# Mutating a nanobody against elongation factor P

The surface of elongation factor P covered by this nanobody consisted of β-strands and adjoining loops, where aromatic and aliphatic side chains lay among acidic ones. All structures and outcomes described here were computed with a structural model and remain plausible but untested predictions.

Target sequence: MIEVSEFKKGICIRYKDAPMTIVEVTFSTPTARGGATIAKTKFRNLLSGQLISESVRSGGKYEPVDMERRPSSFLYSDGTDYHFMDGESFEQFALSREALGDLAGYLKDGLEGIRAMLVEGAIVSIELPNTVDLTVIECDPTIKGATAQAQLKKAVVETGIEVQVPSYIEMGEQIRVDTRDGHFVERVKK

Starting nanobody: EVQLLESGGGEVQPGGSLRLSCAASGFTVSTRDMSWYRQAPGKQREWVSVILPDGRIFYAESVKGRFTISRDNAKNTLYLQMSSLRAEDTAVYYCTSPTGKLGGYGVGSNYWGQGTLVTVKP

This is the structural model for those sequences.
């Protein structure tokens, strides 16, 4: 059992019947007479991805949740599901497009550096590398002019998503994209 | 009971060709995703190709244009035609059914064959 005094970033507990990880916690003691320590805790629901903020009184005990990250790689998409391989057991698993959400837009064939996220032995999501190198398959022509270097243009990468890129980027180049918000980071040198 | 029996491995010169076979029993190959994997000495097992029940086919980038996956539903057999073989293709090749009951609770594929060794001589 996890006591409130043990709350810290990264701990996983069952809270209100859901597996939660602690993203942030701040302890405070109210100035009122008889005030118990309060853990102002931001939880992330591991199944839904939702954040909740709670004031948790000291003295509570919570069941720990077994959460594990295992190295994995992306194999292919069948149009409905995305298929991965666990890097240790070599077992395949699949996640739906709904379960992946925006993460699906960064999954190129054979992408490595992925970790499967398991809660109580069940795979619920994946974690991507912070950046992925993606090949431009379409982009607007380079525009010459006084502001050409400052203008962004639309590019479509091999996974089908649009990325705003500097005007010097050409079709066929690799670009580094931040997987957290989809922005262009840099051109990948040859 | 499910069984997968690979065959067709052997020694070959660079640039040569081999056809691997995987005879399946206990299920029908056309009803499942069927894959080839390979494992070179000292390396992790690597996915090579898959054929889906509806006939769609996917390849790892390292083998595109050189390997062809197919199946013969009447013989309940999966094939891998390998051509333009290179030294780096040396590995034990496995067939598997990678679409076992995969869900959020870890019900996964659980059938691997014994493997068949392919050696590409320098």
């Amino acid at each position: 059992m996890i006591e409130v005094s043990e709350f810290k970033k990264g701990i996983c507990i069952r809270y209100k019947d859901a597996p939660m990880t602690i993203v942030e916690v701040t302890f405070s003691t109210p100035t009122a007479r008889g005030g118990a320590t309060i853990a102002k805790t931001k939880f992330r629901n591991l199944l839904s991805g939702q954040l909740i903020s709670e004031s948790v009184r000291s003295g509570g005990k919570y069941e720990p949740v077994d959460m594990e990250r295992r190295p994995s790689s992306f194999l292919y998409s069948d149009g409905t599901d995305y298929h991965f391989m666990d890097g240790e057991s070599f077992e395949q698993f699949a996640l739906s497009r709904e379960a992946l959400g925006d993460l699906a837009g960064y999954l190129k064939d054979g992408l490595e550096g992925i970790r499967a996220m398991l809660v109580e032995g069940a795979i619920v999501s994946i974690e991507l590398p912070n950046t992925v190198d993606l090949t431009v398959i379409e982009c607007d022509p380079t525009i010459k002019g006084a502001t050409a270097q400052a203008q962004l243009k639309k590019a479509v990468v091999e996974t089908g998503i649009e990325v705003q890129v500097p005007s010097y980027i050409e079709m066929g180049e690799q670009i580094r994209v931040d997987t957290r918000d989809g922005h262009f980071v840099e051109r990948v040198k040859k | 009971e499910v069984q997968l029996l690979e065959s067709g491995g052997g020694e070959v010169q660079p640039g040569g060709s081999l056809r691997l076979s995987c005879a399946a029993s206990g299920f029908t190959v056309s009803t499942r995703d069927m894959s080839w994997y390979r494992q070179a000495p000292g390396k992790q097992r690597e996915w090579v190709s898959v054929i889906l029940p509806d006939g769609r086919i996917f390849y790892a980038e390292s083998v595109k244009g050189r390997f062809t996956i197919s199946r013969d539903n009447a013989k309940n057999t999966l094939y891998l035609q390998m051509s333009s073989l290179r030294a780096e293709d040396t590995a034990v090749y496995y067939c598997t059914s990678p679409t076992g009951k995969l869900g959020g609770y870890g019900v996964g594929s659980n059938y691997w064959g014994q493997g068949t060794l392919v050696t590409v001589k320098p």

Residues are numbered sequentially along each chain, without an antibody numbering scheme. Initially, the binder's framework lay against target Leu75, Tyr76, Met85, Phe90 and Gln92. Of its three binding loops, CDR1 and CDR2 met target Tyr76, CDR2 also reached Asp78, and CDR3 touched Gln92 and Ala122. Each step mutated the incumbent, the best binder design up to that point.

1. Asp33→Tyr, Arg56→Leu and Gly104→Phe were together expected to hurt. Binder Asp33 had hydrogen-bonded to target Tyr76, and Arg56 to the backbone of target Asp78, while Gly104 grazed target Ala122 and Ile123. The variant could not be placed reliably, so the loss of these polar bonds was only a possible cause. The starting design stayed.

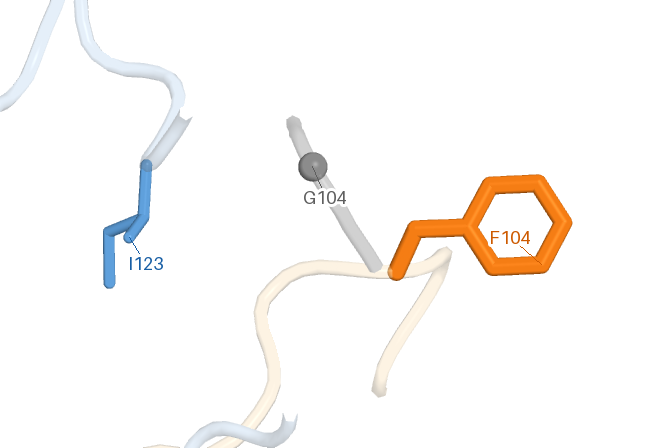
Gly104→Phe is overlaid on the earlier pose near target Ile123, with the old residue gray, the new orange and the target blue. Here and below, any dashes link polar atoms that lie close in one sampled model; some don't hold up in repeat predictions, and the text doesn't count them.

2. Arg56→Ala, Phe58→Trp and Leu102→Phe were predicted to be harmful and were dropped. Alanine could not supply arginine's hydrogen bond to target Asp78, and tryptophan enlarged a ring that had rested on target Tyr76. Binder Leu102 had only brushed target Ala94. No dependable pose emerged to distinguish these effects.

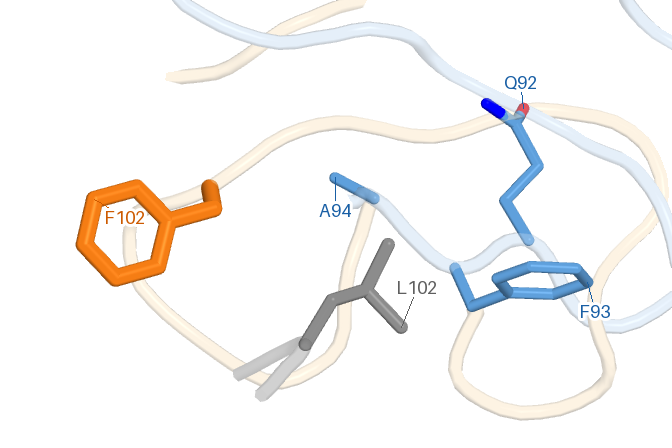
Leu102→Phe is overlaid on the earlier pose beside target Gln92, Phe93 and Ala94.

3. Tyr105→Arg and Gly108→Thr were expected to enhance affinity, and both entered the incumbent. Where glycine had made little contact, Thr108 formed a main-chain hydrogen bond with the backbone of target Gln92, and binder Val107 settled against target Glu91. Threonine favors extended conformations, which may have suited pairing with this strand. The gains apparently outweighed lost packing by binder Tyr105 on target Ala122 and by binder Pro98 on target Gln92.

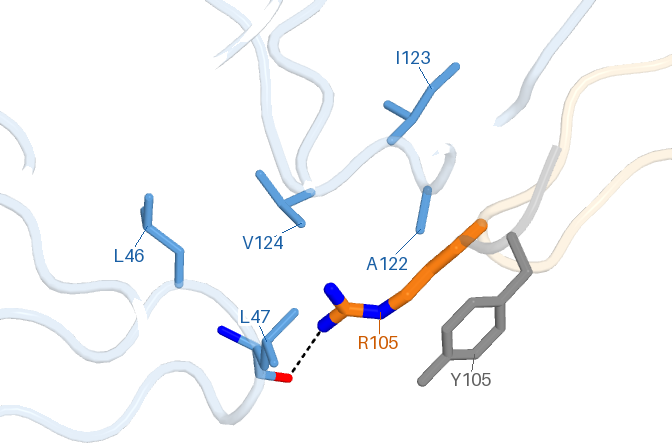
Tyr105→Arg is shown with target Leu47, Ala122, Ile123 and Val124.

4. With Arg105→Ala and Val107→Leu, the design was predicted to bind worse and was set aside. Alanine gave up arginine's light contacts with target Leu47, Ile123 and Val124. Valine had packed against target Glu91 and Ile123, whereas leucine merely skimmed Glu91. A new hydrogen bond from binder Asn110 to the backbone of target Phe90 seemed insufficient compensation.

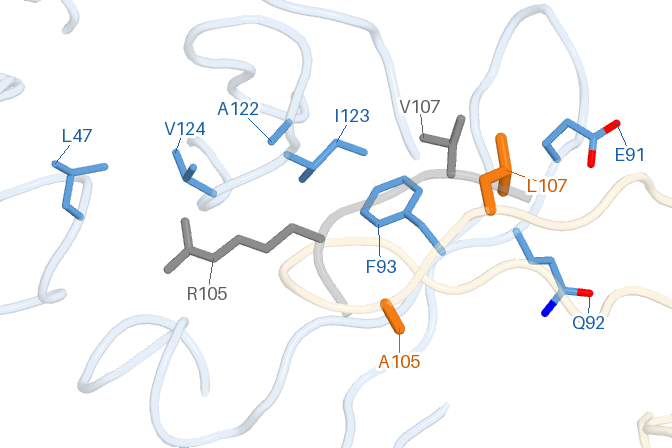
Val107→Leu and Arg105→Ala are shown with target Leu47, Glu91 and Ile123.

5. Val50→Ile and Arg105→Ala made binding far less likely, by the model, and were rejected. Binder Val50 had rested on target Tyr76, and Arg105 had made only glancing contacts. The variant had no credible pose, and the old contacts did not explain so large a setback.

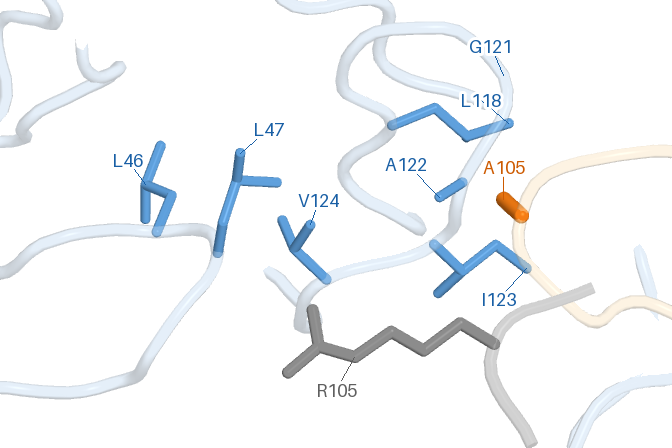
Arg105→Ala is overlaid on the earlier pose near target Leu47, Ile123 and Val124.

6. Arg56→Lys and Val107→Thr were predicted to be harmless but no improvement, so the incumbent stood. Lysine lost arginine's hydrogen bond and close packing with target Asp78, and threonine kept only a faint contact with target Ile123. Binder Ser109 also lost its hydrogen bond to target Glu91. Why these losses cost so little was unclear.

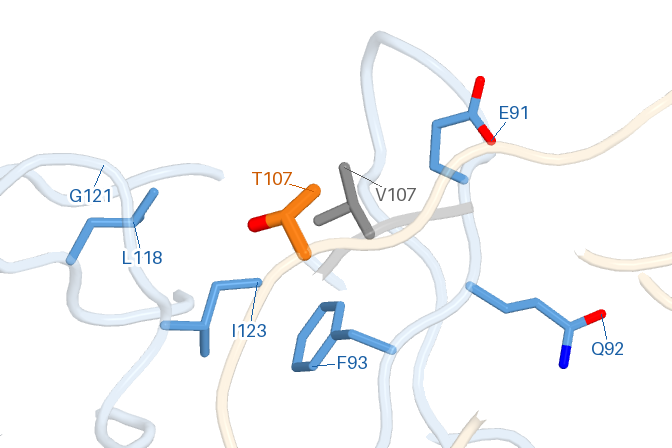
Val107→Thr is shown with target Glu91, Phe93 and Ile123.

7. Tyr59→Arg, Arg105→Lys and Val107→Arg left predicted binding about the same and were not adopted. Binder position 59 made no lasting contact, and 105 remained peripheral. Arg107 still packed against target Ile123, plausibly through its aliphatic stem, but brought a positive charge close to target Arg70.

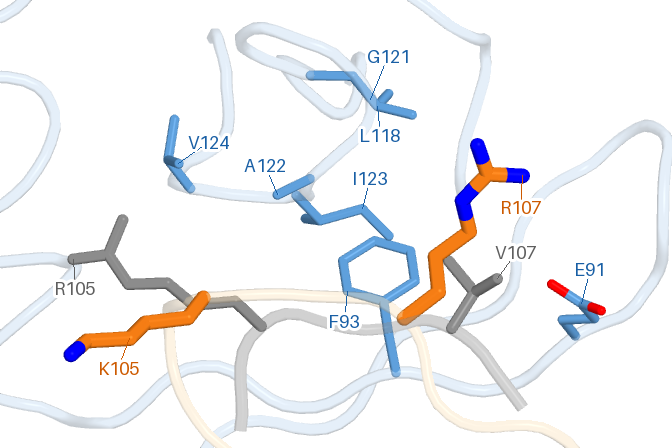
Val107→Arg and Arg105→Lys are shown with target Glu91, Ala122 and Ile123.

8. Val50→Ile and Asn110→Leu were expected to help and were carried forward. Isoleucine preserved the packing on target Tyr76. Leucine exchanged asparagine's hydrogen bond to target Gln92 for a light touch on target Phe90, while binder Tyr37 gained a hydrogen bond to that phenylalanine's backbone, perhaps seating the framework better. Ile50 had also appeared in step 5, so it could not by itself account for both outcomes.

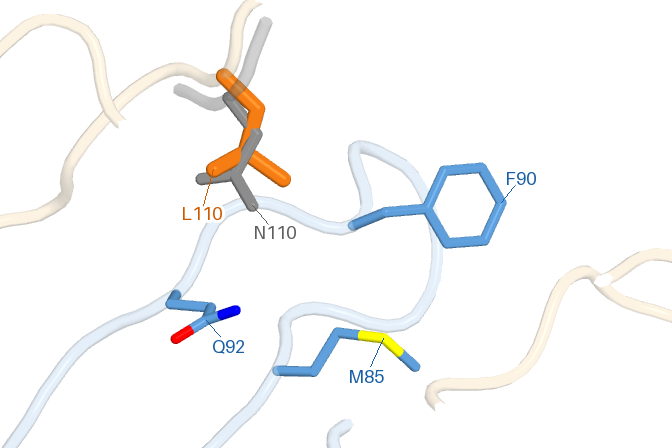
Asn110→Leu is shown with target Met85, Phe90 and Gln92.

9. Ile57→Thr, Gly104→Pro, Arg105→Leu and Ser109→Lys gave a design predicted to bind better, which became the incumbent. Leu105 packed against target Ala122, a nonpolar partner that arginine had only grazed. Lys109 lay against target Glu91 in place of serine's hydrogen bond. Binder positions 57 and 104 had no persistent contacts, although proline may have stiffened CDR3.

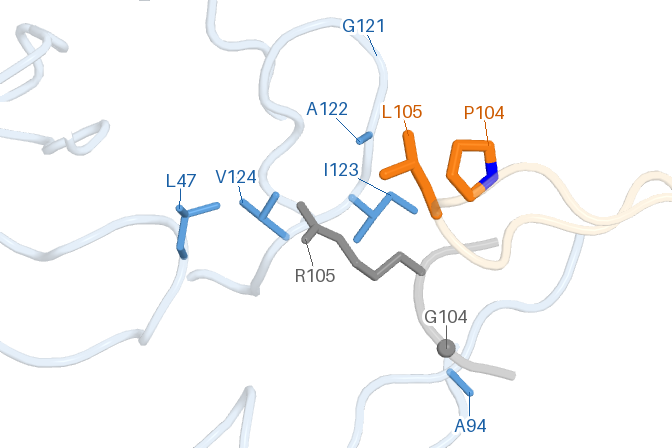
Arg105→Leu and Gly104→Pro are shown with target Ala122, Ile123 and Val124.

10. Phe58→Trp, Thr108→Lys and Leu110→Asn were expected to reduce affinity sharply and were discarded. Binder Phe58 had packed against target Tyr76 and Asp78. Leu110 by now met target Glu91 through packing and a backbone hydrogen bond, while Thr108 only brushed it. Disturbing both loops may have been too much, but the model found no convincing pose to examine.

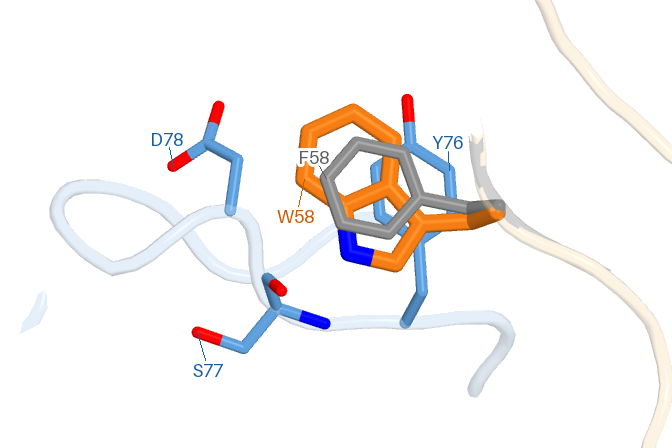
Phe58→Trp is overlaid on the earlier pose beside target Tyr76, Ser77 and Asp78.

11. Leu105→Tyr, Val107→Lys and Thr108→Leu were predicted to be very harmful, leaving the incumbent in place. Binder Leu105 and Val107 had covered target Ala122 and Ile123, respectively, and Thr108 had lain near target Glu91. The three larger side chains may have fitted poorly together, though their placement was too uncertain to tell.

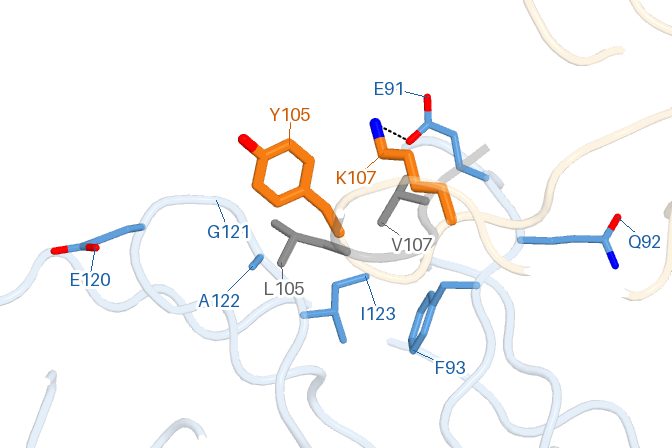
Leu105→Tyr and Val107→Lys are shown with target Glu91, Ala122 and Ile123.

12. Ile50→Val and Phe58→His were expected to hurt and were not kept. Both new residues still packed on target Tyr76, and histidine hydrogen-bonded to the backbone of target Ser77, but the nanobody shifted. Binder Asp33 gained a bond to target Tyr76 while approaching the similarly charged Asp78. Binder Tyr37 lost its hold on target Phe90, and Ser35 its bond to target Gln92, suggesting that local gains came at the framework's expense.

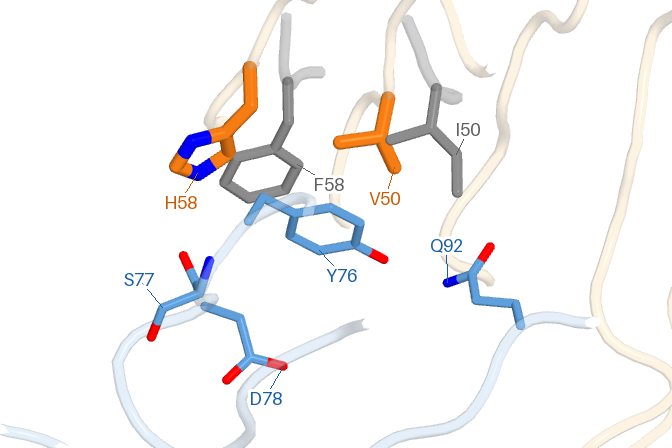
Phe58→His and Ile50→Val are shown with target Tyr76, Ser77, Asp78 and Gln92.

13. Gly103→Thr, Leu105→Ala and Val107→Leu were predicted to be helpful, and all joined the incumbent. Leu107 extended valine's contact with target Ile123 to include Asp86, Glu91 and Phe93. Ala105 traded packing on target Ala122 for a backbone-to-backbone hydrogen bond with Ile123, and binder Thr108 paired again with target Gln92. Thr103 only grazed target Glu91, and binder Ser35 and Lys109 lost contacts. The same Ala105 and Leu107 had fared worse in step 4, so their fit probably depended on the surrounding mutations.

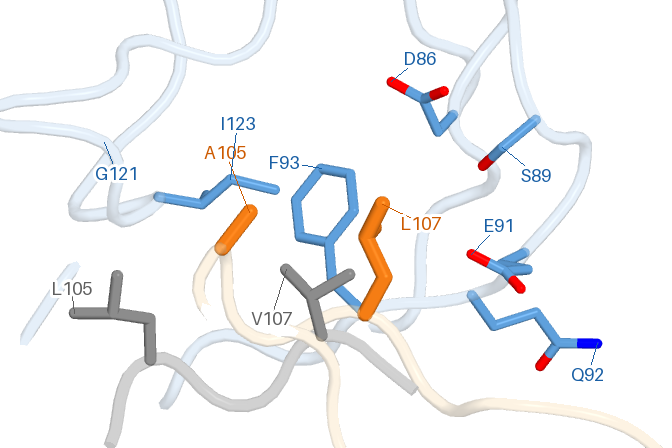
Val107→Leu and Leu105→Ala are shown with target Asp86, Glu91, Phe93 and Ile123.

14. Ile50→Phe and Thr108→Lys made the nanobody less likely to bind, by the model, and were dropped. Phe50 packed on target Met85 and Gln92 instead of Tyr76. Lys108 kept the backbone pairing with target Gln92 and added a hydrogen bond to His83. However, the pose moved, and binder Tyr37 and Arg45 lost their packing on target Phe90, which a new contact from binder Trp47 apparently did not make good.

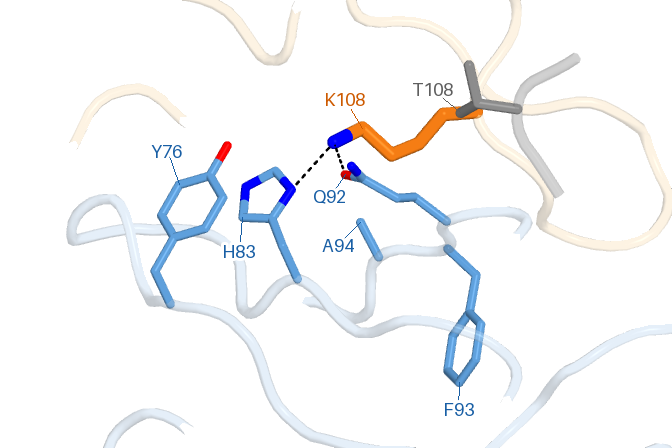
Thr108→Lys is shown with target His83, Gln92 and Phe93.

15. Phe58→His and Leu107→Ile were expected to reduce affinity, so the incumbent remained. Histidine lost the contacts with target Tyr76 and Asp78, and isoleucine, branching nearer the backbone, packed only on target Glu91. In the shifted pose, binder Asp33 bonded to target Tyr76 and Gln92, but binder Tyr37 and Arg45 again came off target Phe90. Reduced packing was a plausible cause.

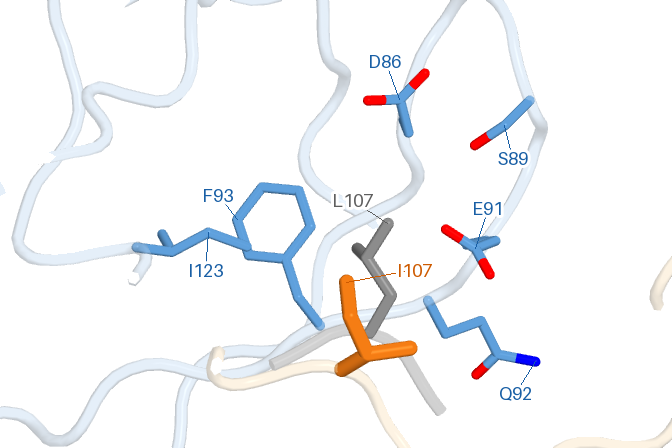
Leu107→Ile is shown with target Asp86, Glu91, Phe93 and Ile123.

16. With Ala105→Tyr and Leu107→Lys, the design was predicted to bind worse and was rejected. Tyr105 lost the main-chain bond to target Ile123, and binder Thr108 lost a hydrogen bond to the backbone of target Gln92. Lys107 still packed on target Phe93 and Ile123 and formed a salt bridge with Asp86, but it approached target Arg70. Repulsion and poorer backbone bonding may have outweighed the bridge.

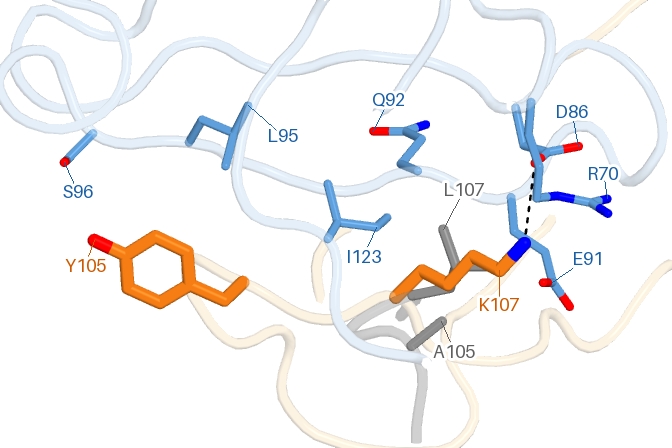
Leu107→Lys and Ala105→Tyr are shown with target Arg70, Asp86 and Ile123.

17. Ile50→Met, Arg56→Ser, Phe58→Ser and Leu107→Asp were expected to hurt greatly and were discarded. The serines removed much of the bulk covering target Tyr76 and Asp78, and methionine changed another partner of that tyrosine. Aspartate put a negative charge where leucine had touched target Asp86 and Glu91. Without a trustworthy pose, lost packing and repulsion remained inferences.

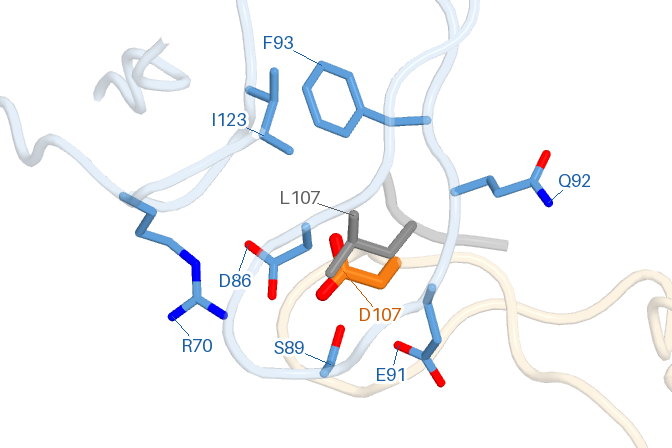
Leu107→Asp is overlaid on the earlier pose near target Arg70, Asp86, Glu91 and Phe93.

The best design overall came from step 13 and built on steps 3, 8 and 9. It was predicted to bind far better than the start, with moderate confidence in its modelled interface. It differed from the start by carrying Ile50, Thr57, Thr103, Pro104, Ala105, Leu107, Thr108, Lys109 and Leu110.

Final nanobody: EVQLLESGGGEVQPGGSLRLSCAASGFTVSTRDMSWYRQAPGKQREWVSIILPDGRTFYAESVKGRFTISRDNAKNTLYLQMSSLRAEDTAVYYCTSPTGKLTPAGLTKLYWGQGTLVTVKP

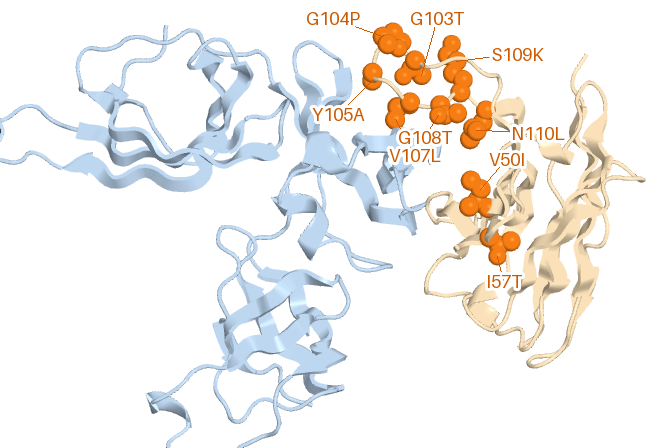
The final complex is shown with the target pale blue, the binder pale orange and side chains that differ from the start as orange spheres.

Because mutations always came in groups, the preferences of single positions were inferred. The predictions favored a binder holding three neighboring patches. Framework Tyr37 and Arg45 lay against target Phe90, with the tyrosine also bonding to target Gln92. Around target Tyr76 and Asp78, the favored binder residues were aromatic Trp47 and Phe58, aliphatic Ile50, and a long basic side chain at 56. In CDR3, the predictions favored a small Ala105 and a strand-forming Thr108, paired with the backbones of target Ile123 and Gln92. Given that loop, Leu107 could reach target Phe93 and Ile123, while Leu110 rested on target Glu91.

The predictions disfavored every combination that replaced binder Phe58, removed the positive charge at 56, or drew the framework's Tyr37 away from target Phe90. Designs with a charge at binder position 107, near both target Asp86 and Arg70, never improved on the incumbent. On this surface, the model preferred preserving framework packing and backbone hydrogen bonds to gaining a side-chain hydrogen bond or salt bridge at their expense.